# Mutating a minibinder against HypC

The target is the hydrogenase isoenzymes formation protein HypC, from Planctomycetota.

Target sequence: MCLGVPGQVVEWLDRDPVFGRASIEFEGVRRVCHMACVPHAEVGEYVVVHAGIAISLIDSAEAQRLLDELRTLGLDDELPSTGDENRLDTASGELSP

Starting binder: SPPPAAELQRMIERMMRRIRRIMREIKTLSPAERETLRKLLNRLAMMRARLRAQGKSEAVRRGDHELLGLIGQIVDDIVAAN

Structure prediction before any mutation:
């Protein structure tokens, strides 16, 4: 059971402690996610995202391990994608303020 | 428009009770799922505290309402997987 997809924090859009949002990159595809569960995440750090919420910080080795696990289990369609041209994107960009 | 603060507070408290019940009653939860639920409880407590302090703000109420919906989706997914 996969609790989320690993991504890297690219840019904080709003650092509000309750409503904070950041742009997260998933294998080259960017989506805006709620950051309330990881208010201290810094740009460049990795997070696990589920349903548009970044749930936990992870290091780069754990991020890669989770990505490898998703691909091994045939769940890489959970990764965000932009279609056939560029990147994988499945879920984490549905936030609309 | 977002619900009134009192209604949102009750919704938050109901979700917290739901999460506590899930953690108590579903024996098949993985350690990762338990940790996620624990983090969501902590987040809900922070949301409730913010709402009590700033509940007149429409922005606070709207943000709480939206985030509560997303938290519900995660909880639903965890229950469905068990």
């Amino acid at each position: 059971m996969c609790l989320g997809v690993p991504g890297q924090v690219v840019e904080w859009l709003d650092r509000d402690p309750v409503f904070g949002r950041a742009s997260i990159e998933f294998e080259g595809v960017r989506r805006v996610c709620h950051m309330a569960c990881v208010p201290h995440a810094e740009v460049g750090e990795y997070v696990v995202v589920h349903a548009g919420i970044a749930i936990s910080l992870i290091d780069s080795a754990e991020a890669q391990r989770l990505l490898d696990e998703l691909r091994t289990l045939g769940l890489d369609d959970e990764l965000p994608s932009t279609g056939d041209e560029n990147r994988l994107d499945t879920a984490s960009g549905e936030l609309s303020p | 428009s977002p619900p009134p603060a009192a209604e949102l507070q009750r919704m938050i408290e109901r979700m917290m009770r739901r999460i506590r019940r899930i953690m108590r009653e579903i024996k098949t939860l993985s350690p990762a799922e338990r940790e996620t639920l624990r983090k969501l409880l902590n987040r809900l407590a922070m949301m409730r505290a913010r709402l009590r302090a700033q509940g007149k703000s429409e922005a606070v109420r709207r943000g709480d309402h939206e985030l509560l919906g997303l938290i519900g989706q995660i909880v639903d997914d965890i229950v469905a997987a068990n």

All structures and effects described here are computational predictions, judged at the binding interface, and none has been measured.

## Helix 3 opposite target His50 and Ile53, and a site on helix 2

The first mutant is Asp77→Tyr, in helix 3 of the binder, where the aspartate lies against target His50 and hydrogen-bonds to it. The mutation is predicted to be damaging, and the starting design remains the running best. The mutant cannot be placed on the target with confidence, so its contacts are unknown. A short carboxylate is a good partner for histidine, and a bulky phenol probably cannot make the same bond from this position.

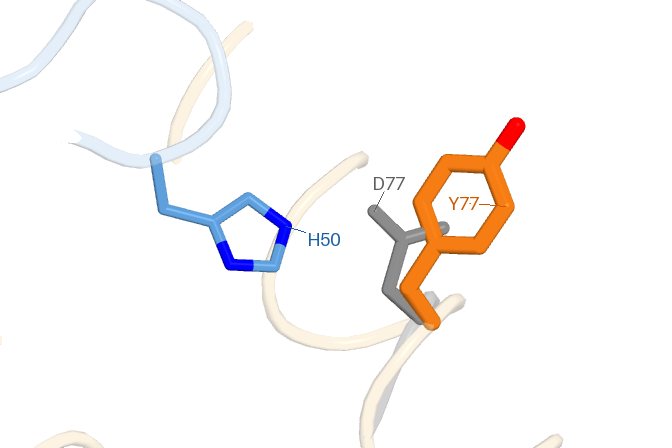
Asp77→Tyr overlaid on the earlier design's pose, with the old side chain in gray, the new one in orange and target His50 in blue. These views use one predicted model apiece and draw its polar contacts as dashes; the discussion ignores those that don't recur across predictions.

Leu70→Ile alters a helix 3 residue that rests on target His34 and Ile53. Predicted affinity falls, and the binding mode becomes uncertain. The two side chains are isomers, so shape is the likely issue: isoleucine branches at the β-carbon, which moves bulk toward the backbone and suits a helix less well.

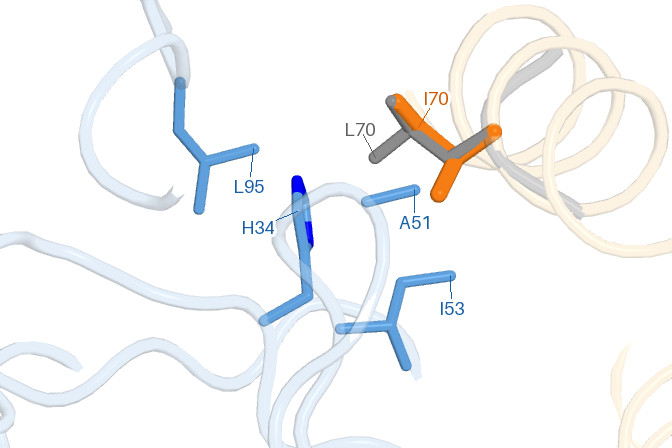
Leu70→Ile overlaid on the earlier pose, with target His34, Ala51, Ile53 and Leu95.

In helix 2 of the binder, Gln54→Asn shortens a side chain that has no persistent contact with the target. This is predicted to be advantageous, and the mutant becomes the running best. The asparagine makes no persistent contact either, so the contacts do not explain the gain.

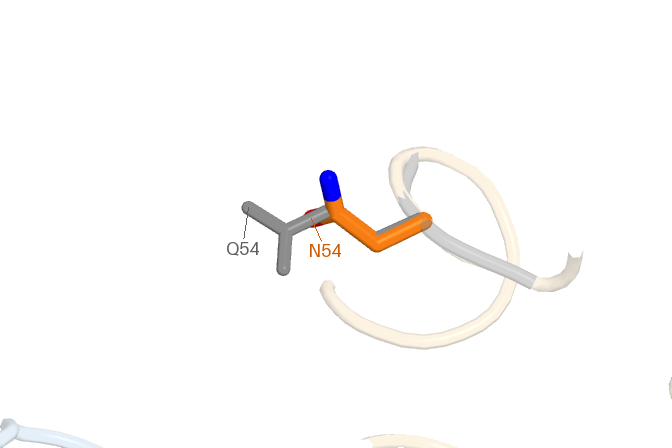
Gln54→Asn, with the old binder overlaid on the new pose and no target residue near enough to draw.

With Asn54 carried forward, the next mutant is Leu70→Val. In the running best, this leucine leans on target Ile53. Predicted affinity decreases sharply, and no reliable complex emerges. Valine is β-branched like isoleucine and a carbon smaller, so it plausibly fits the surface of that target strand poorly.

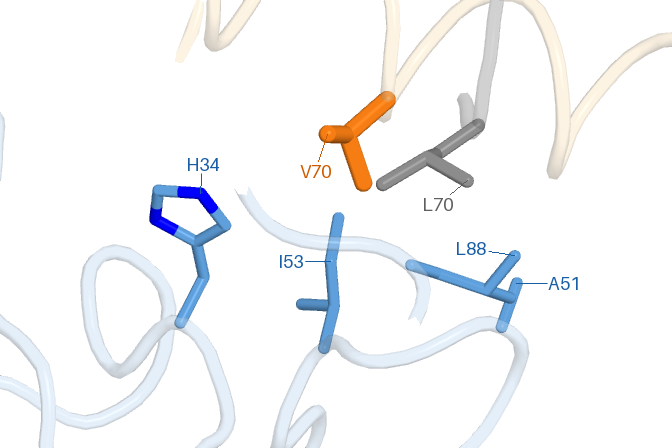
Leu70→Val, shown with target His34, Ala51, Ile53 and Leu88.

Glu66→Leu sits one turn earlier on binder helix 3, where the glutamate has no lasting partner on the target. The predicted effect is strongly negative. The mutant's placement is unreliable, and there is no lost contact to blame. The glutamate may contribute through its charge or by keeping this edge of the helix polar, but that is conjecture.

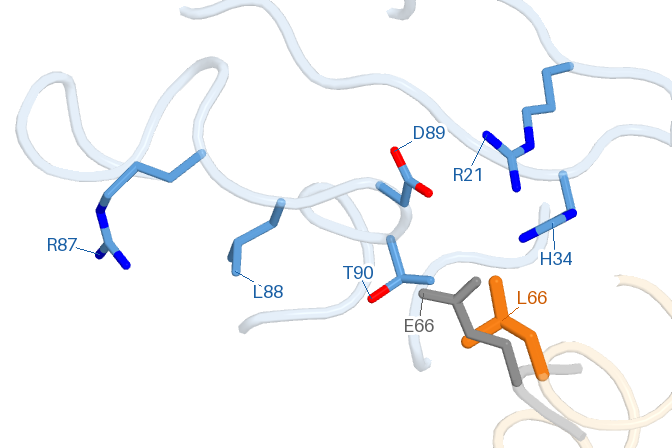
Glu66→Leu, shown with target Arg21, His34 and the stretch from Arg87 to Thr90.

## Around target Phe19, His34 and Ile53

Gly63→Tyr adds a large ring at a helix 3 position that only grazes target Phe19. It is predicted to destabilize the complex. The tyrosine does lie against Phe19, and binder Glu66 gains a hydrogen bond to target His34, so the contacts alone do not account for the loss. The ring may crowd a spot where glycine lets the helix approach closely.

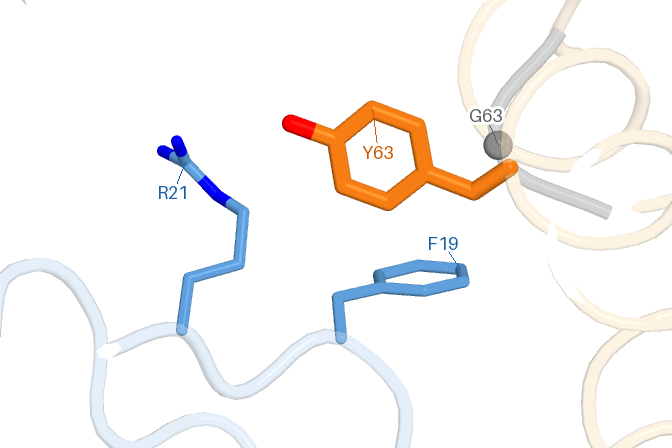
Gly63→Tyr, shown with target Phe19 and Arg21.

Binder Leu67, also in helix 3, touches both Phe19 and His34 of the target, and the next mutant is Leu67→Lys. Predicted affinity drops steeply, leaving no trustworthy binding mode. Leucine offers a compact nonpolar surface to the two rings, whereas lysine would probably bring a charge into a place where it is poorly solvated.

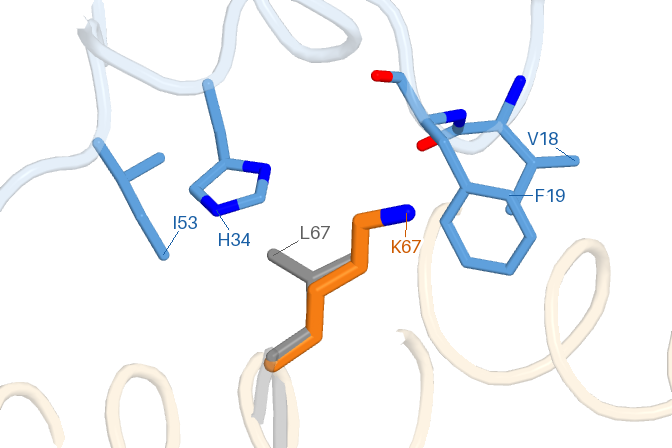
Leu67→Lys overlaid on the earlier pose, with target Val18, Phe19, His34 and Ile53.

Arg50→Phe approaches the same target loop from binder helix 2. The arginine forms a salt bridge with target Asp16 and lies along Val18 and Phe19. The predicted effect is negative. Phenylalanine keeps the contacts with Val18 and Phe19 but cannot pair with Asp16, which points to the salt bridge as the missing piece. Arginine can serve both sides of this loop, with an aliphatic stem for the nonpolar residues and a charged tip for the acid.

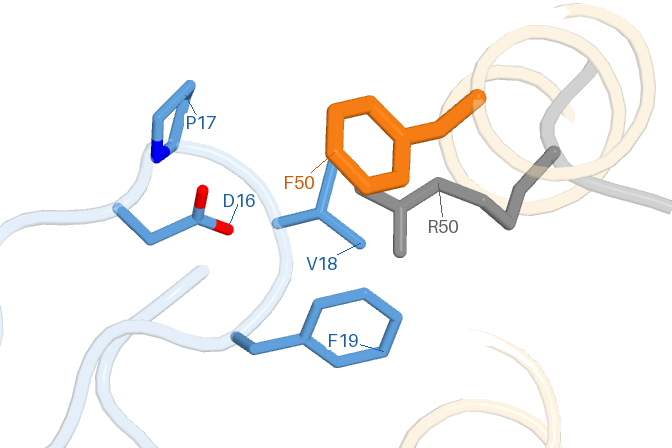
Arg50→Phe, shown with target Asp16, Pro17, Val18 and Phe19.

Leu70→Gln puts an amide in place of the binder leucine that meets target Ile53. This is predicted to be severely damaging, and the binder's position on the target becomes doubtful. Glutamine has enough length and no β-branch, but its polar end is a poor partner for isoleucine. Together with the earlier substitutions, this suggests that the site needs both the shape and the nonpolar character of leucine.

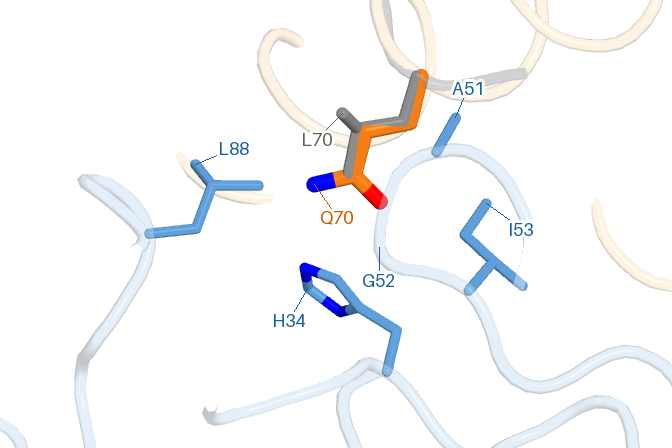
Leu70→Gln overlaid on the earlier pose, with target His34, Ala51, Gly52, Ile53 and Leu88.

Leu67→His returns to the binder residue that contacts target Phe19 and His34. The mutation is predicted to destabilize the complex greatly, and again the pose is too uncertain to read. An imidazole could in principle stack with either ring, but it is flat and polar. The simplest reading of both histidine and lysine is that this site prefers a nonpolar side chain.

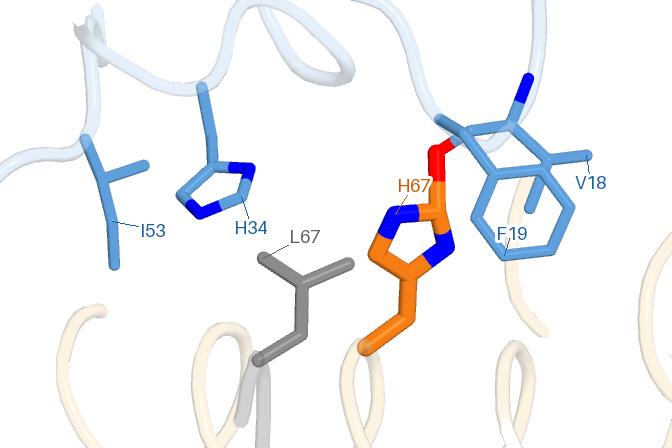
Leu67→His, shown with target Val18, Phe19, His34 and Ile53.

## Along helices 2 and 3

Gln73→Asn trims a helix 3 residue that rests against target Ala51. It is predicted to be tolerated, with essentially no change, and is not carried forward. The shorter asparagine only brushes Ala51, which suggests that close contact from this position contributes little.

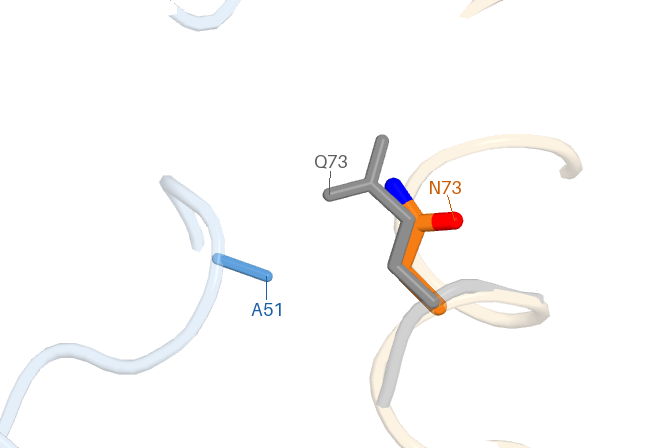
Gln73→Asn, shown with target Ala51.

The binder's Leu51, in helix 2, makes no consistent contact with the target, and the next mutant is Leu51→Val. Predicted affinity increases, so Val51 joins Asn54 in the running best. The valine also has no regular partner on the target, and binder Ile74 loses its contact with target Ala51 in this model. Nothing in those contacts explains the improvement, although a small adjustment in how the binder's helices sit together is possible.

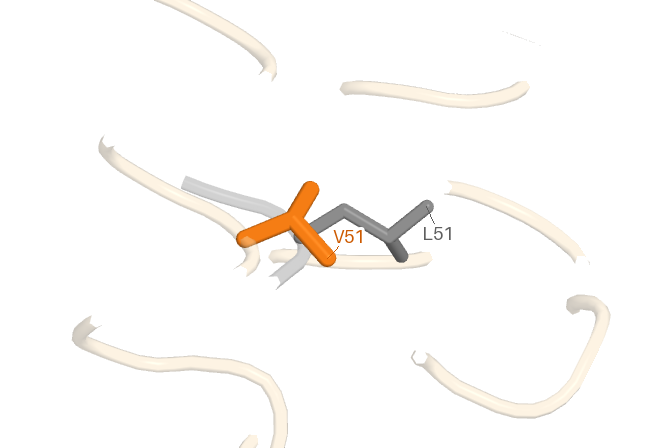
Leu51→Val, with no target residue near enough to draw.

Asp64→Leu changes a helix 3 residue whose carboxylate-bearing side chain lies against target Phe19. Predicted affinity rises substantially, and this mutant takes over as the running best. The leucine touches the same phenylalanine, so the partner is unchanged and the gain probably comes from better-matched chemistry. Aspartate pays to shed water beside a nonpolar ring, while leucine benefits from being buried there and is also a better helix former. With binder Val60 and Leu67 on the neighboring turns, it forms a hydrophobic stripe facing Phe19.

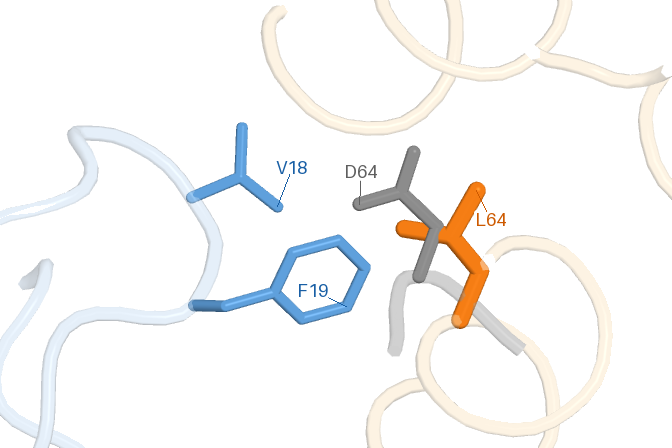
Asp64→Leu, shown with target Val18 and Phe19.

Leu70→Val is now tried in the background of Val51, Asn54 and Leu64, where the binder's leucine still contacts target Ile53. The predicted effect is strongly negative. This time the contacts can be read: valine touches target Ala51 and Ile53, while binder Gln73 loses Ala51. Simply reaching Ile53 is therefore not enough. The shorter, β-branched side chain probably fills the space less well and may shift how the helix lies, and the intervening gains do not make up for it.

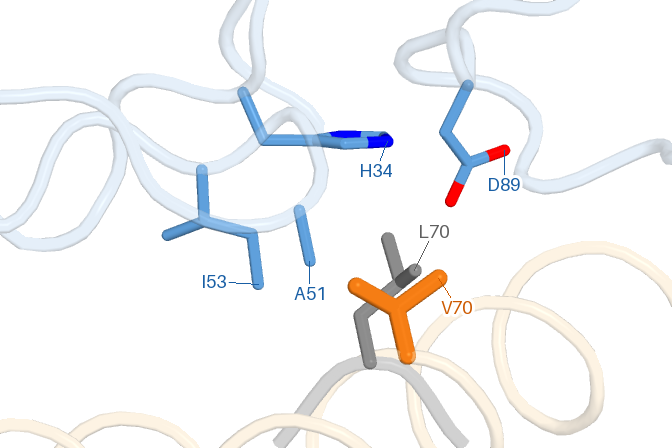
Leu70→Val in the later background, shown with target His34, Ala51, Ile53 and Asp89.

## Helix 2 opposite target Ala36 and Cys37

Binder Arg43 hydrogen-bonds to the backbone of target Ala36 and lies against Ala36 and Cys37. The mutation here, Arg43→Phe, is predicted to stabilize the complex, and it is kept in the running best. The ring retains Ala36 and Cys37 and also reaches target Val18 and Ile53, while the hydrogen bond disappears and binder Met46 loses contact with target Pro17. Covering this largely nonpolar patch apparently outweighs those losses. The same swap at binder position 50 lowered predicted affinity, but that arginine had an acidic partner, whereas this one bonded only to the backbone.

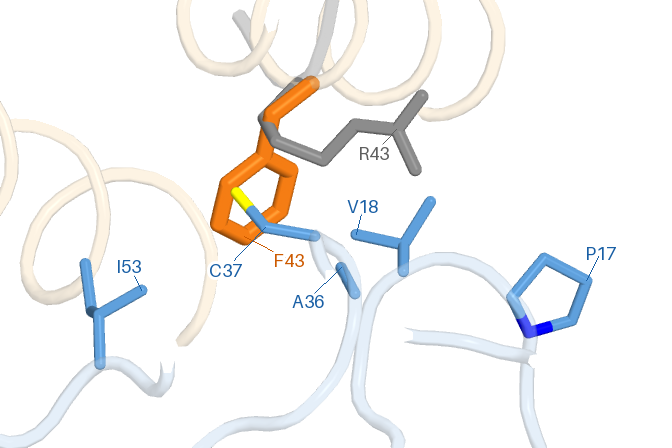
Arg43→Phe, shown with target Pro17, Val18, Ala36, Cys37 and Ile53.

One turn away on the binder, Leu40→Ile changes a residue that makes only glancing contact with target Cys37. Predicted affinity is about the same, and the running best keeps its leucine. The isoleucine has no persistent contact with the target. This swap was costly at binder position 70, but here the side chain is probably too peripheral for its branching to matter.

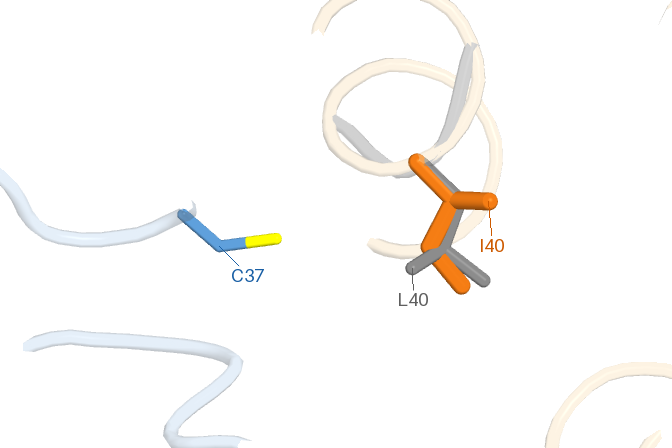
Leu40→Ile, shown with target Cys37.

## The resulting interface

The best design overall carries Arg43→Phe/Leu51→Val/Gln54→Asn/Asp64→Leu. Its predicted affinity is far higher than that of the starting design, and its interface is modelled with confidence.

Final binder: SPPPAAELQRMIERMMRRIRRIMREIKTLSPAERETLRKLLNFLAMMRARVRANGKSEAVRRGLHELLGLIGQIVDDIVAAN

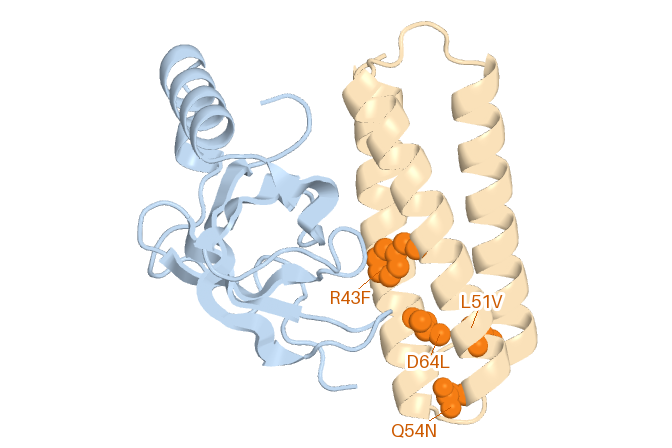
The final complex, with the target in pale blue, the binder in pale orange and the side chains that differ from the start as orange spheres.

The predictions favor a nonpolar core presented by binder helices 2 and 3. On helix 3, Leu64 and Leu67 join Val60 in covering target Phe19, with Leu67 also meeting target His34, and Leu70 sits on target Ile53. On helix 2, the aromatic ring of Phe43 spans target Val18, Ala36, Cys37 and Ile53. Binder Thr36 and Lys39 against target Ile55, and binder Ile74 against target His50, Ala51 and Ile53, complete the surface, though these positions were not varied.

Around that core, the predictions favor charged residues that have a specific partner: binder Arg50 with target Asp16, and binder Asp77 with target His50. Binder Val51 and Asn54 are also preferred, for reasons the contacts do not reveal, while positions 40 and 73 each accept a conservative change.

The predictions argue against charged or polar side chains at binder positions 64, 67 and 70, β-branched ones at 70, and aromatic replacements for Arg50 or Asp77. They also disfavor tyrosine at binder position 63 and leucine at 66, so added hydrophobic bulk is not expected to help everywhere. It is favored where it replaces a charge lying against a nonpolar part of the target with no counter-charge to pair with.